Side-chain replacements in a minibinder against a YCII-related domain-containing protein

The target is a YCII-related domain-containing protein.

Target sequence: MKYMLLLLSPEDGIPASDTPEGQRLFQEWATALEGMQSAGVLIDSAPLTGASVATTVRVRDGELLITDGPAAEIREQVGGYTLIDCAHLDDALKWAATIPTAKVGSVEVRVVLDTGRSR

Starting binder: SGDAAELSQYQYFFLLKVLREIRERPPSENREIIERAAAELRELAREQGFKRKDVEALERAFRSAIEEVLQ

Structure prediction before any mutation:
């Protein structure tokens, strides 16, 4: 079953990469990604640009509305994603817990809806 | 000074790039793949205004993390 891991963090909650704490989190990232890849569960993963440079598009009554910034102004914003394929939700939660974003923010785990017939 | 959050996202980007390439290419190419990604990360860190000593430390941490998970 495919699980989308949405990587959510406050912009000011990520340790600077040139600090010992930032370097420890990077090592944890390397360990988590290599672990998922070695287990054969990693489909895709990517960082995203910051919510502050996002562009949001809406259509309302046929009108195109384009605004700067994220769709919602919330404390934890999407900074990346990780897509995995594993047997059960408990497995996906275990993988999500290894991602350092879970320490500085959260990892939201969502099932990718699929009939299982066209894989 | 550079934006530390942005630099962390670039480390993550290059980490993913390296891990994907290493899986797809012969092990004899691993050193070249790691060095190329480390050089790109170094250039970005300098563009963000990081000092030379800090850039060297960042680059060493990047290589060390990748080498550790490949063992």
């Amino acid at each position: 079953m495919k699980y989308m891991l949405l990587l959510l963090s406050p912009e000011d909650g990520i340790p600077a990469s040139d600090t010992p704490e930032g370097q420890r989190l990077f090592q944890e990232w390397a360990t988590a990604l290599e672990g998922m890849q070695s287990a054969g569960v990693l489909i895709d993963s990517a960082p995203l640009t910051g919510a502050s440079v996002a562009t949001t598009v809406r259509v309302r009554d046929g009108e195109l509305l384009i605004t700067d910034g994220p769709a919602a102004e919330i404390r934890e914003q999407v900074g990346g994603y990780t897509l995995i394929d594993c047997a059960h939700l408990d497995d996906a939660l275990k993988w999500a817990a290894t991602i350092p974003t879970a320490k500085v923010g959260s990892v939201e785990v969502r099932v990718v809806l699929d009939t299982g017939r066209s894989r | 000074s550079g934006d530390a959050a942005e630099l962390s996202q670039y480390q993550y980007f290059f980490l993913l790039k390296v891990l994907r390439e290493i899986r797809e290419r012969p092990p004899s190419e691993n050193r070249e793949i790691i060095e190329r990604a480390a050089a790109e990360l170094r250039e970005l860190a300098r563009e963000q205004g990081f000092k030379r000593k800090d850039v060297e430390a960042l680059e060493r941490a990047f290589r060390s993390a990748i080498e550790e998970v490949l063992q």

Every structure and outcome here comes from prediction, with no affinity measured.

1. The first trial changes binder tyrosine 12 to leucine, in helix 1. The tyrosine touches target Leu7, Trp29, Leu33, Ala46 and Pro47 and hydrogen-bonds to Ser45. By the model's reckoning, the variant binds far more strongly than the starting design, and it becomes the parent. Leu12 nestles against target Phe26, Trp29 and Pro47, suggesting that this spot suits something slimmer than an aromatic ring.

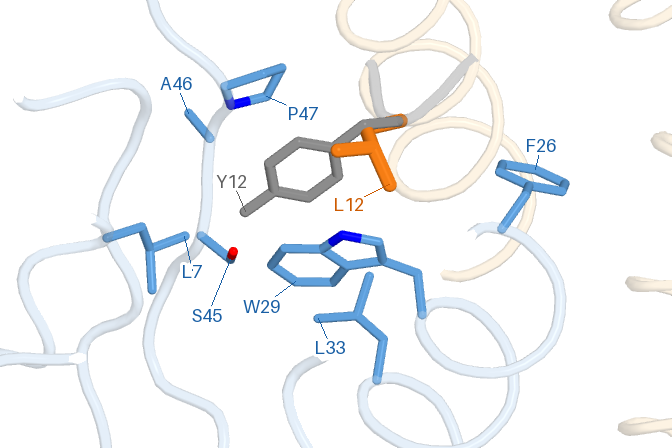
Tyrosine 12 (gray) to leucine (orange), with target residues including Phe26, Trp29 and Pro47 in blue. Each close-up shows one of several predicted models, with close polar atoms joined by dashes; the text counts only contacts that most of the models share.

2. This trial changes leucine 12 to valine, leucine 19 to glutamine and glutamate 68 to asparagine. Leu12 holds the contacts just described, Leu19 touches target Leu33, and Glu68, in helix 3, grazes target Gln27. If you make these replacements, predicted binding drops sharply. The variant cannot be placed reliably, so contacts cannot explain the loss.

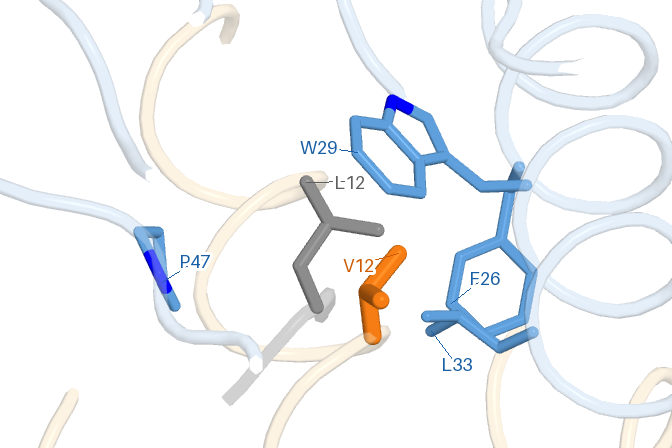
Leucine 12 to valine, with target Phe26, Trp29 and Pro47.

3. Next comes leucine 19 to lysine. Besides touching target Leu33, this helix 1 leucine hydrogen-bonds through its backbone to target Gln37. The predicted effect on binding: a large impairment. No dependable pose emerges, but a charged group is probably a poor neighbour for the target's hydrophobic Leu33.

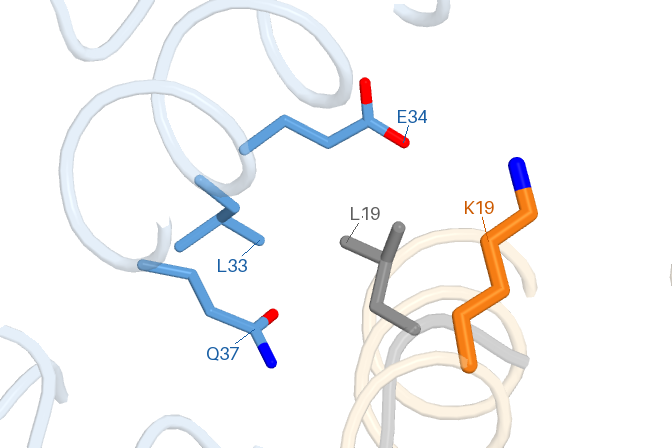
Leucine 19 to lysine, with target Leu33, Glu34 and Gln37.

4. The replacements are glutamine 9 to methionine, leucine 12 to phenylalanine and alanine 65 to isoleucine. Gln9 hydrogen-bonds to the target backbone at Leu48 and Gly79 and shares target Pro47 with Leu12, while Ala65 meets target Phe26 and Gln27. The model rates this variant a far weaker binder than the parent. All three new residues touch the target, but Met9 makes neither hydrogen bond and Phe12 puts a ring back beside target Trp29. Either could contribute.

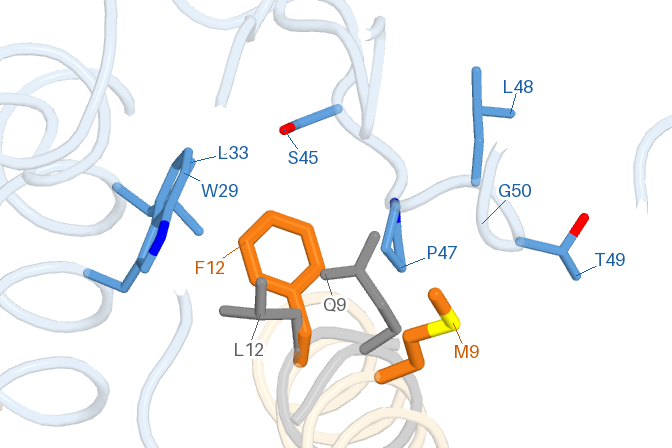
Leucine 12 to phenylalanine and glutamine 9 to methionine, with target Trp29, Pro47 and Leu48.

5. This trial combines glutamine 9 to arginine, leucine 12 to glutamine, phenylalanine 13 to leucine and leucine 16 to isoleucine. The first three lie around target Pro47, Phe13 only marginally, and Leu16 touches target Leu33 and Ser45. Make all four, and predicted binding stays about level, so the parent is kept. Arg9 bonds to the backbone of target Leu48, Gln12 and Leu13 contact target Pro47, and Ile16 keeps the leucine's partners. Gains and losses may cancel.

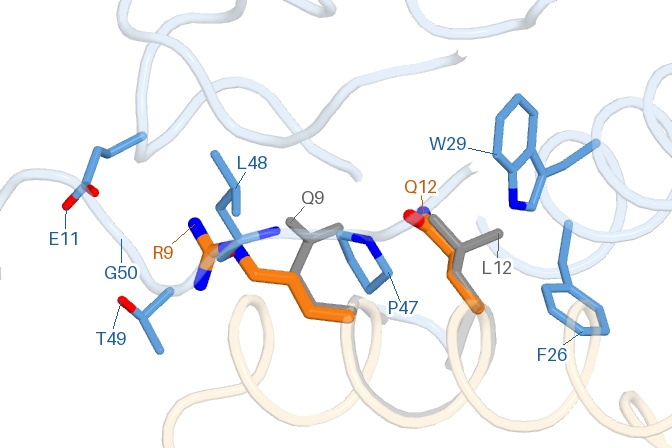
Glutamine 9 to arginine and leucine 12 to glutamine, with target Trp29, Pro47 and Leu48.

6. Leucine 19 to glutamine now appears alone, at the contact with target Leu33. The forecast for binding: severe impairment. The model finds no trustworthy pose. Since neutral glutamine fares like lysine, losing leucine's hydrophobic packing is a likelier cause than charge alone, and could account for trial 2.

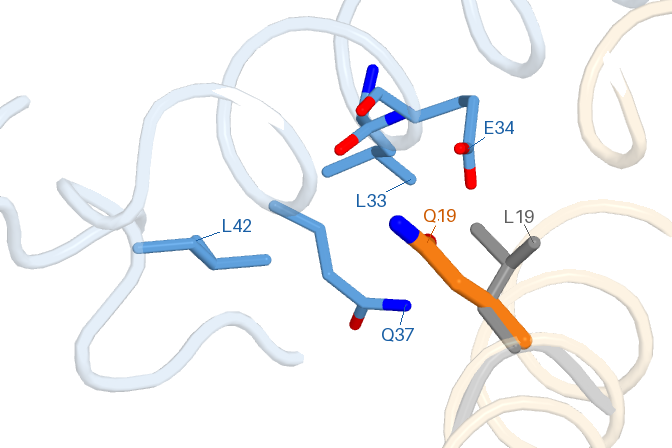
Leucine 19 to glutamine, laid onto the parent's pose, with target Leu33, Glu34 and Gln37.

7. Glutamine 9 to arginine is tried by itself, replacing the side chain that bonds to target Leu48 and Gly79. By the model's reckoning, the variant is a stronger binder, and it becomes the parent. Arg9 keeps the Leu48 backbone bond and reaches target Thr49. A longer hydrogen-bond donor may suit this loop.

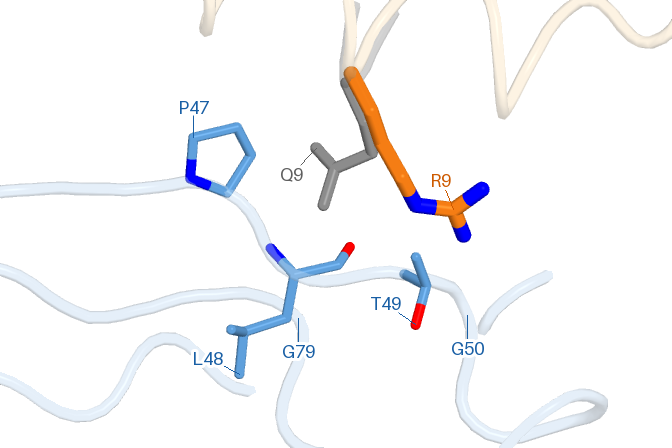
Glutamine 9 to arginine, with target Leu48, Thr49 and Gly79.

8. The replacements are serine 8 to glutamine, arginine 9 to glutamine, leucine 15 to phenylalanine and leucine 19 to isoleucine. Ser8 and Arg9 bond to the target backbone at Ser17 and Leu48 respectively, and both leucines touch target Leu33. If you make these changes, modelled binding falls steeply. No reliable pose remains to interpret, though reversing trial 7 and disturbing Leu19 are plausible costs.

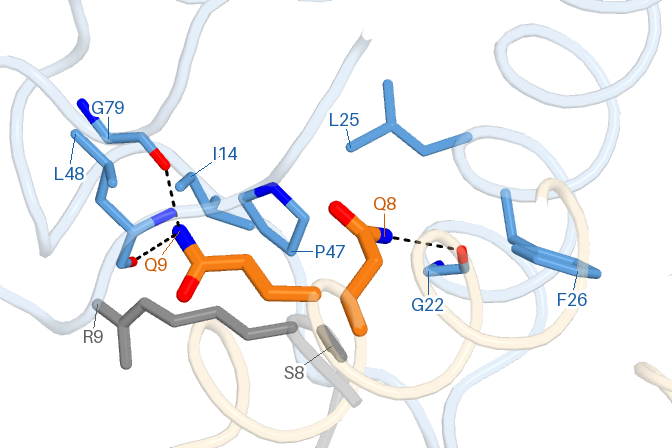
Arginine 9 and serine 8 each to glutamine, with target Ile14, Phe26 and Leu48.

9. This trial changes glutamine 11 to alanine, leucine 12 to glutamine and phenylalanine 62 to tyrosine. All three original residues touch target Phe26. The expected result: much weaker binding. The variant's placement is uncertain, but reshaping three neighbours of one ring may undo the packing around it.

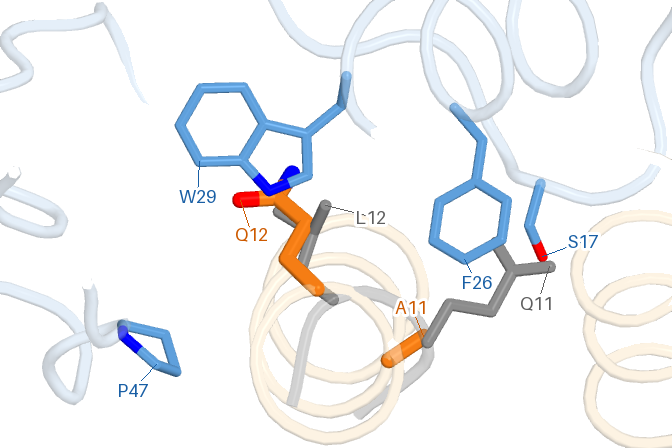
Leucine 12 to glutamine and glutamine 11 to alanine, with target Phe26, Trp29 and Pro47.

10. Next are serine 8 to tyrosine, leucine 58 to alanine, alanine 61 to threonine and serine 64 to glutamine. Ser8 and Leu58 contact target Ser17, Ala61 meets target Gln23, and Ser64 has no consistent partner. The model judges this variant a stronger binder, and all four replacements enter the parent. Tyr8 lies against target Ile14, Leu25 and Trp29, hydrogen-bonding to the last, while Thr61 adds target Phe26. Ala58 and Gln64 make little or no contact, so the added packing probably helps, though no replacement is isolated.

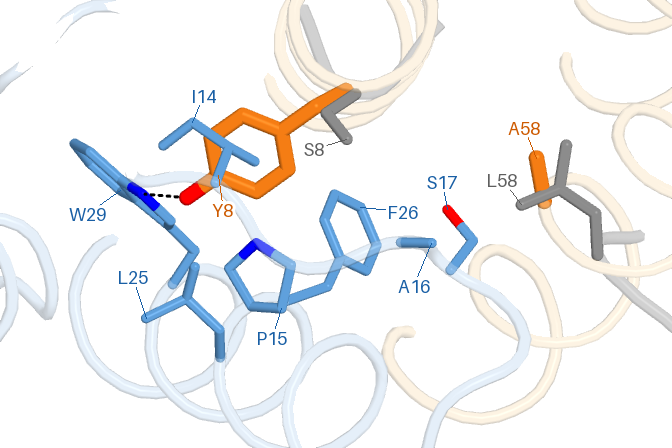
Serine 8 to tyrosine and leucine 58 to alanine, with target Ile14, Ser17, Leu25 and Trp29.

11. This trial changes tyrosine 8 to isoleucine, arginine 9 to tyrosine, phenylalanine 62 to methionine and glutamate 68 to serine. Their target partners include Trp29, Leu48, Phe26 and Gln27, respectively. Make these replacements, and computed binding goes far down. Met62 still meets target Phe26, but Ile8 and Ser68 only skim the surface and Tyr9 lacks the backbone bond. Several loosened contacts probably add up.

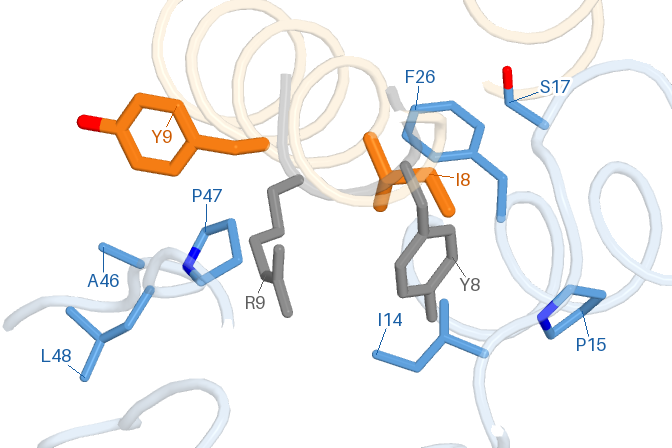
Tyrosine 8 to isoleucine and arginine 9 to tyrosine, with target Ile14, Pro47 and Leu48.

12. The replacements are leucine 16 to threonine, alanine 57 to arginine and threonine 61 to serine. Leu16 touches target Leu33 and Ser45, Ala57 target Asp18, and Thr61 target Gln23 and Phe26. The predicted effect on binding: impairment. Thr16 loses target Leu33, Arg57 and Ser61 make only glancing contact, and binder Tyr8 changes partners. The smaller, more polar residues at 16 and 61 may cover hydrophobic surface less well.

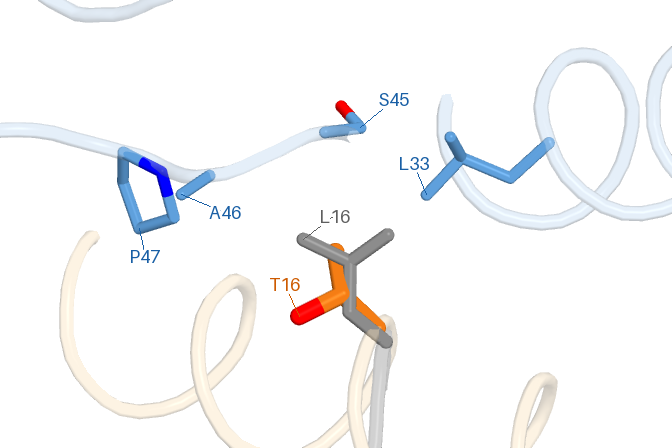
Leucine 16 to threonine, with target Leu33 and Ser45.

13. Leucine 15 to phenylalanine alters a helix 1 residue facing target Phe26, Trp29, Ala30 and Leu33. By the model's reckoning, the variant binds far more weakly than the parent. Phe15 keeps all these partners except Trp29, and binder Leu12 loses target Pro47. With these neighbours, the larger ring may shift how the helix sits.

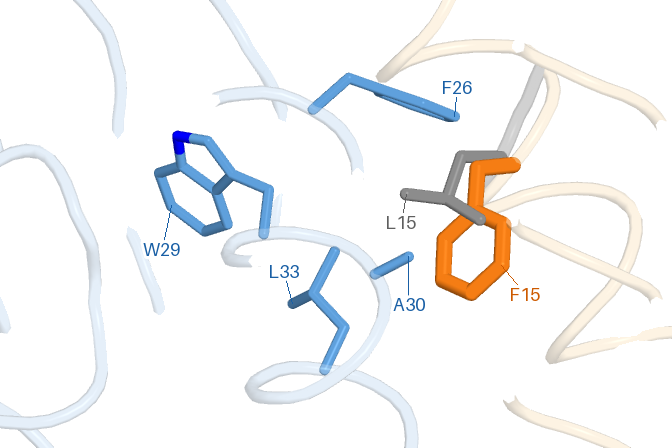
Leucine 15 to phenylalanine, with target Phe26, Trp29, Ala30 and Leu33.

14. This trial changes arginine 9 to glutamine, glutamine 11 to isoleucine and alanine 57 to aspartate. Arg9 bonds to target Leu48, Gln11 bonds to target Ser17, and Ala57 touches target Asp18. If you make all three, predicted binding declines greatly. Gln9 regains target Gly79 but loses Thr49, Ile11 cannot make the Ser17 bond, and Asp57 sets a negative charge beside target Asp18. Repulsion and lost contacts may share the blame.

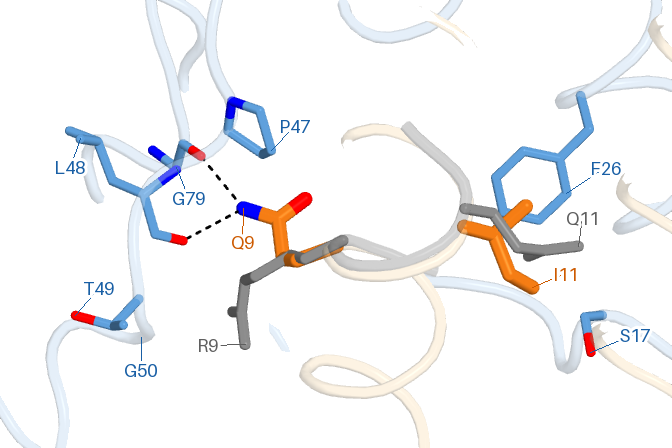
Arginine 9 to glutamine and glutamine 11 to isoleucine, with target Ser17, Phe26 and Leu48.

15. The replacements are leucine 12 to glutamine, leucine 15 to phenylalanine and leucine 16 to isoleucine. Together these leucines cover target Phe26, Trp29, Ala30, Leu33, Ser45 and Pro47. The forecast for binding: improvement, making this the parent. All three new residues touch target Trp29, and Gln12 holds target Pro47, while binder Tyr8 trades Trp29 for Phe26. Phe15 was costly alone, so flexible Gln12, differently branched Ile16 or both probably accommodate its ring.

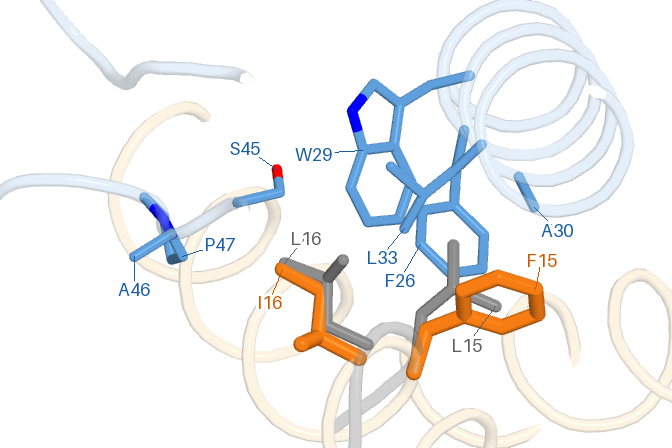
Leucine 15 to phenylalanine and leucine 16 to isoleucine, with target Trp29, Leu33 and Ser45.

16. Glutamate 68 to arginine reverses the charge of a helix 3 residue resting against target Gln27. The model rates the variant about as good a binder as the parent, which is kept. Arg68 makes the same contact, suggesting that the sign of the charge matters little beside this neutral partner.

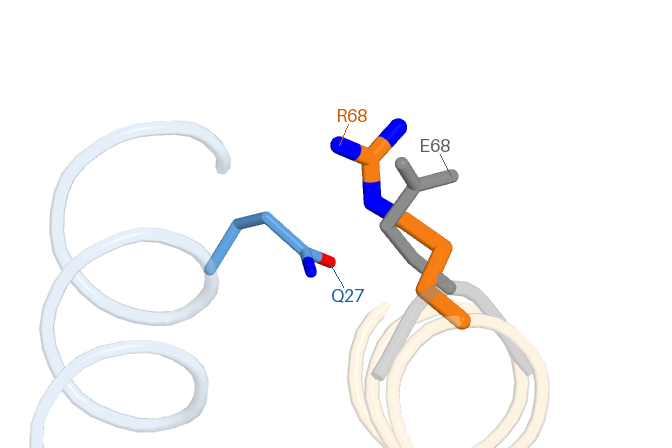
Glutamate 68 to arginine, with target Gln27.

The best design comes from trial 15 and is predicted to bind far better than the start. It carries Tyr8, Arg9, Gln12, Phe15, Ile16, Ala58, Thr61 and Gln64.

Final binder: SGDAAELYRYQQFFFIKVLREIRERPPSENREIIERAAAELRELAREQGFKRKDVEAAERTFRQAIEEVLQ

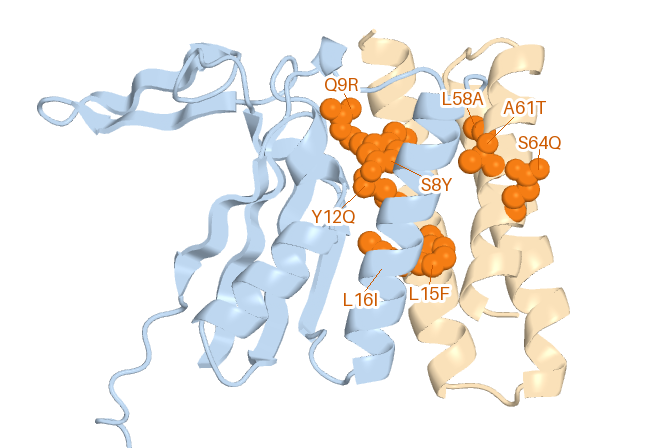
The final complex, with the target pale blue, the binder pale orange and side chains that differ from the start as orange spheres.

The predictions favor a binder whose helix 1 covers target Phe26, Trp29 and Leu33 with closely fitted, mostly hydrophobic side chains. Binder positions 12, 15 and 16 work as a set: three leucines serve, but glutamine, phenylalanine and isoleucine together do better. Around them, the favored residues are leucine at 19, tyrosine at 8 against target Ile14 and Leu25, and arginine at 9, which bonds to the target's Leu48 backbone and, in the final model, forms a salt bridge with target Glu11. From helix 3, Thr61, Phe62 and Ala65 join binder Gln11 around target Phe26, while position 68 accepts either charge.

The predictions argue against lysine or glutamine at 19, an aromatic ring at 12, and phenylalanine at 15 between unchanged leucines. Less certainly, because the evidence comes from combined replacements, they also disfavor a small polar residue at 16 and a negative charge at 57 beside target Asp18.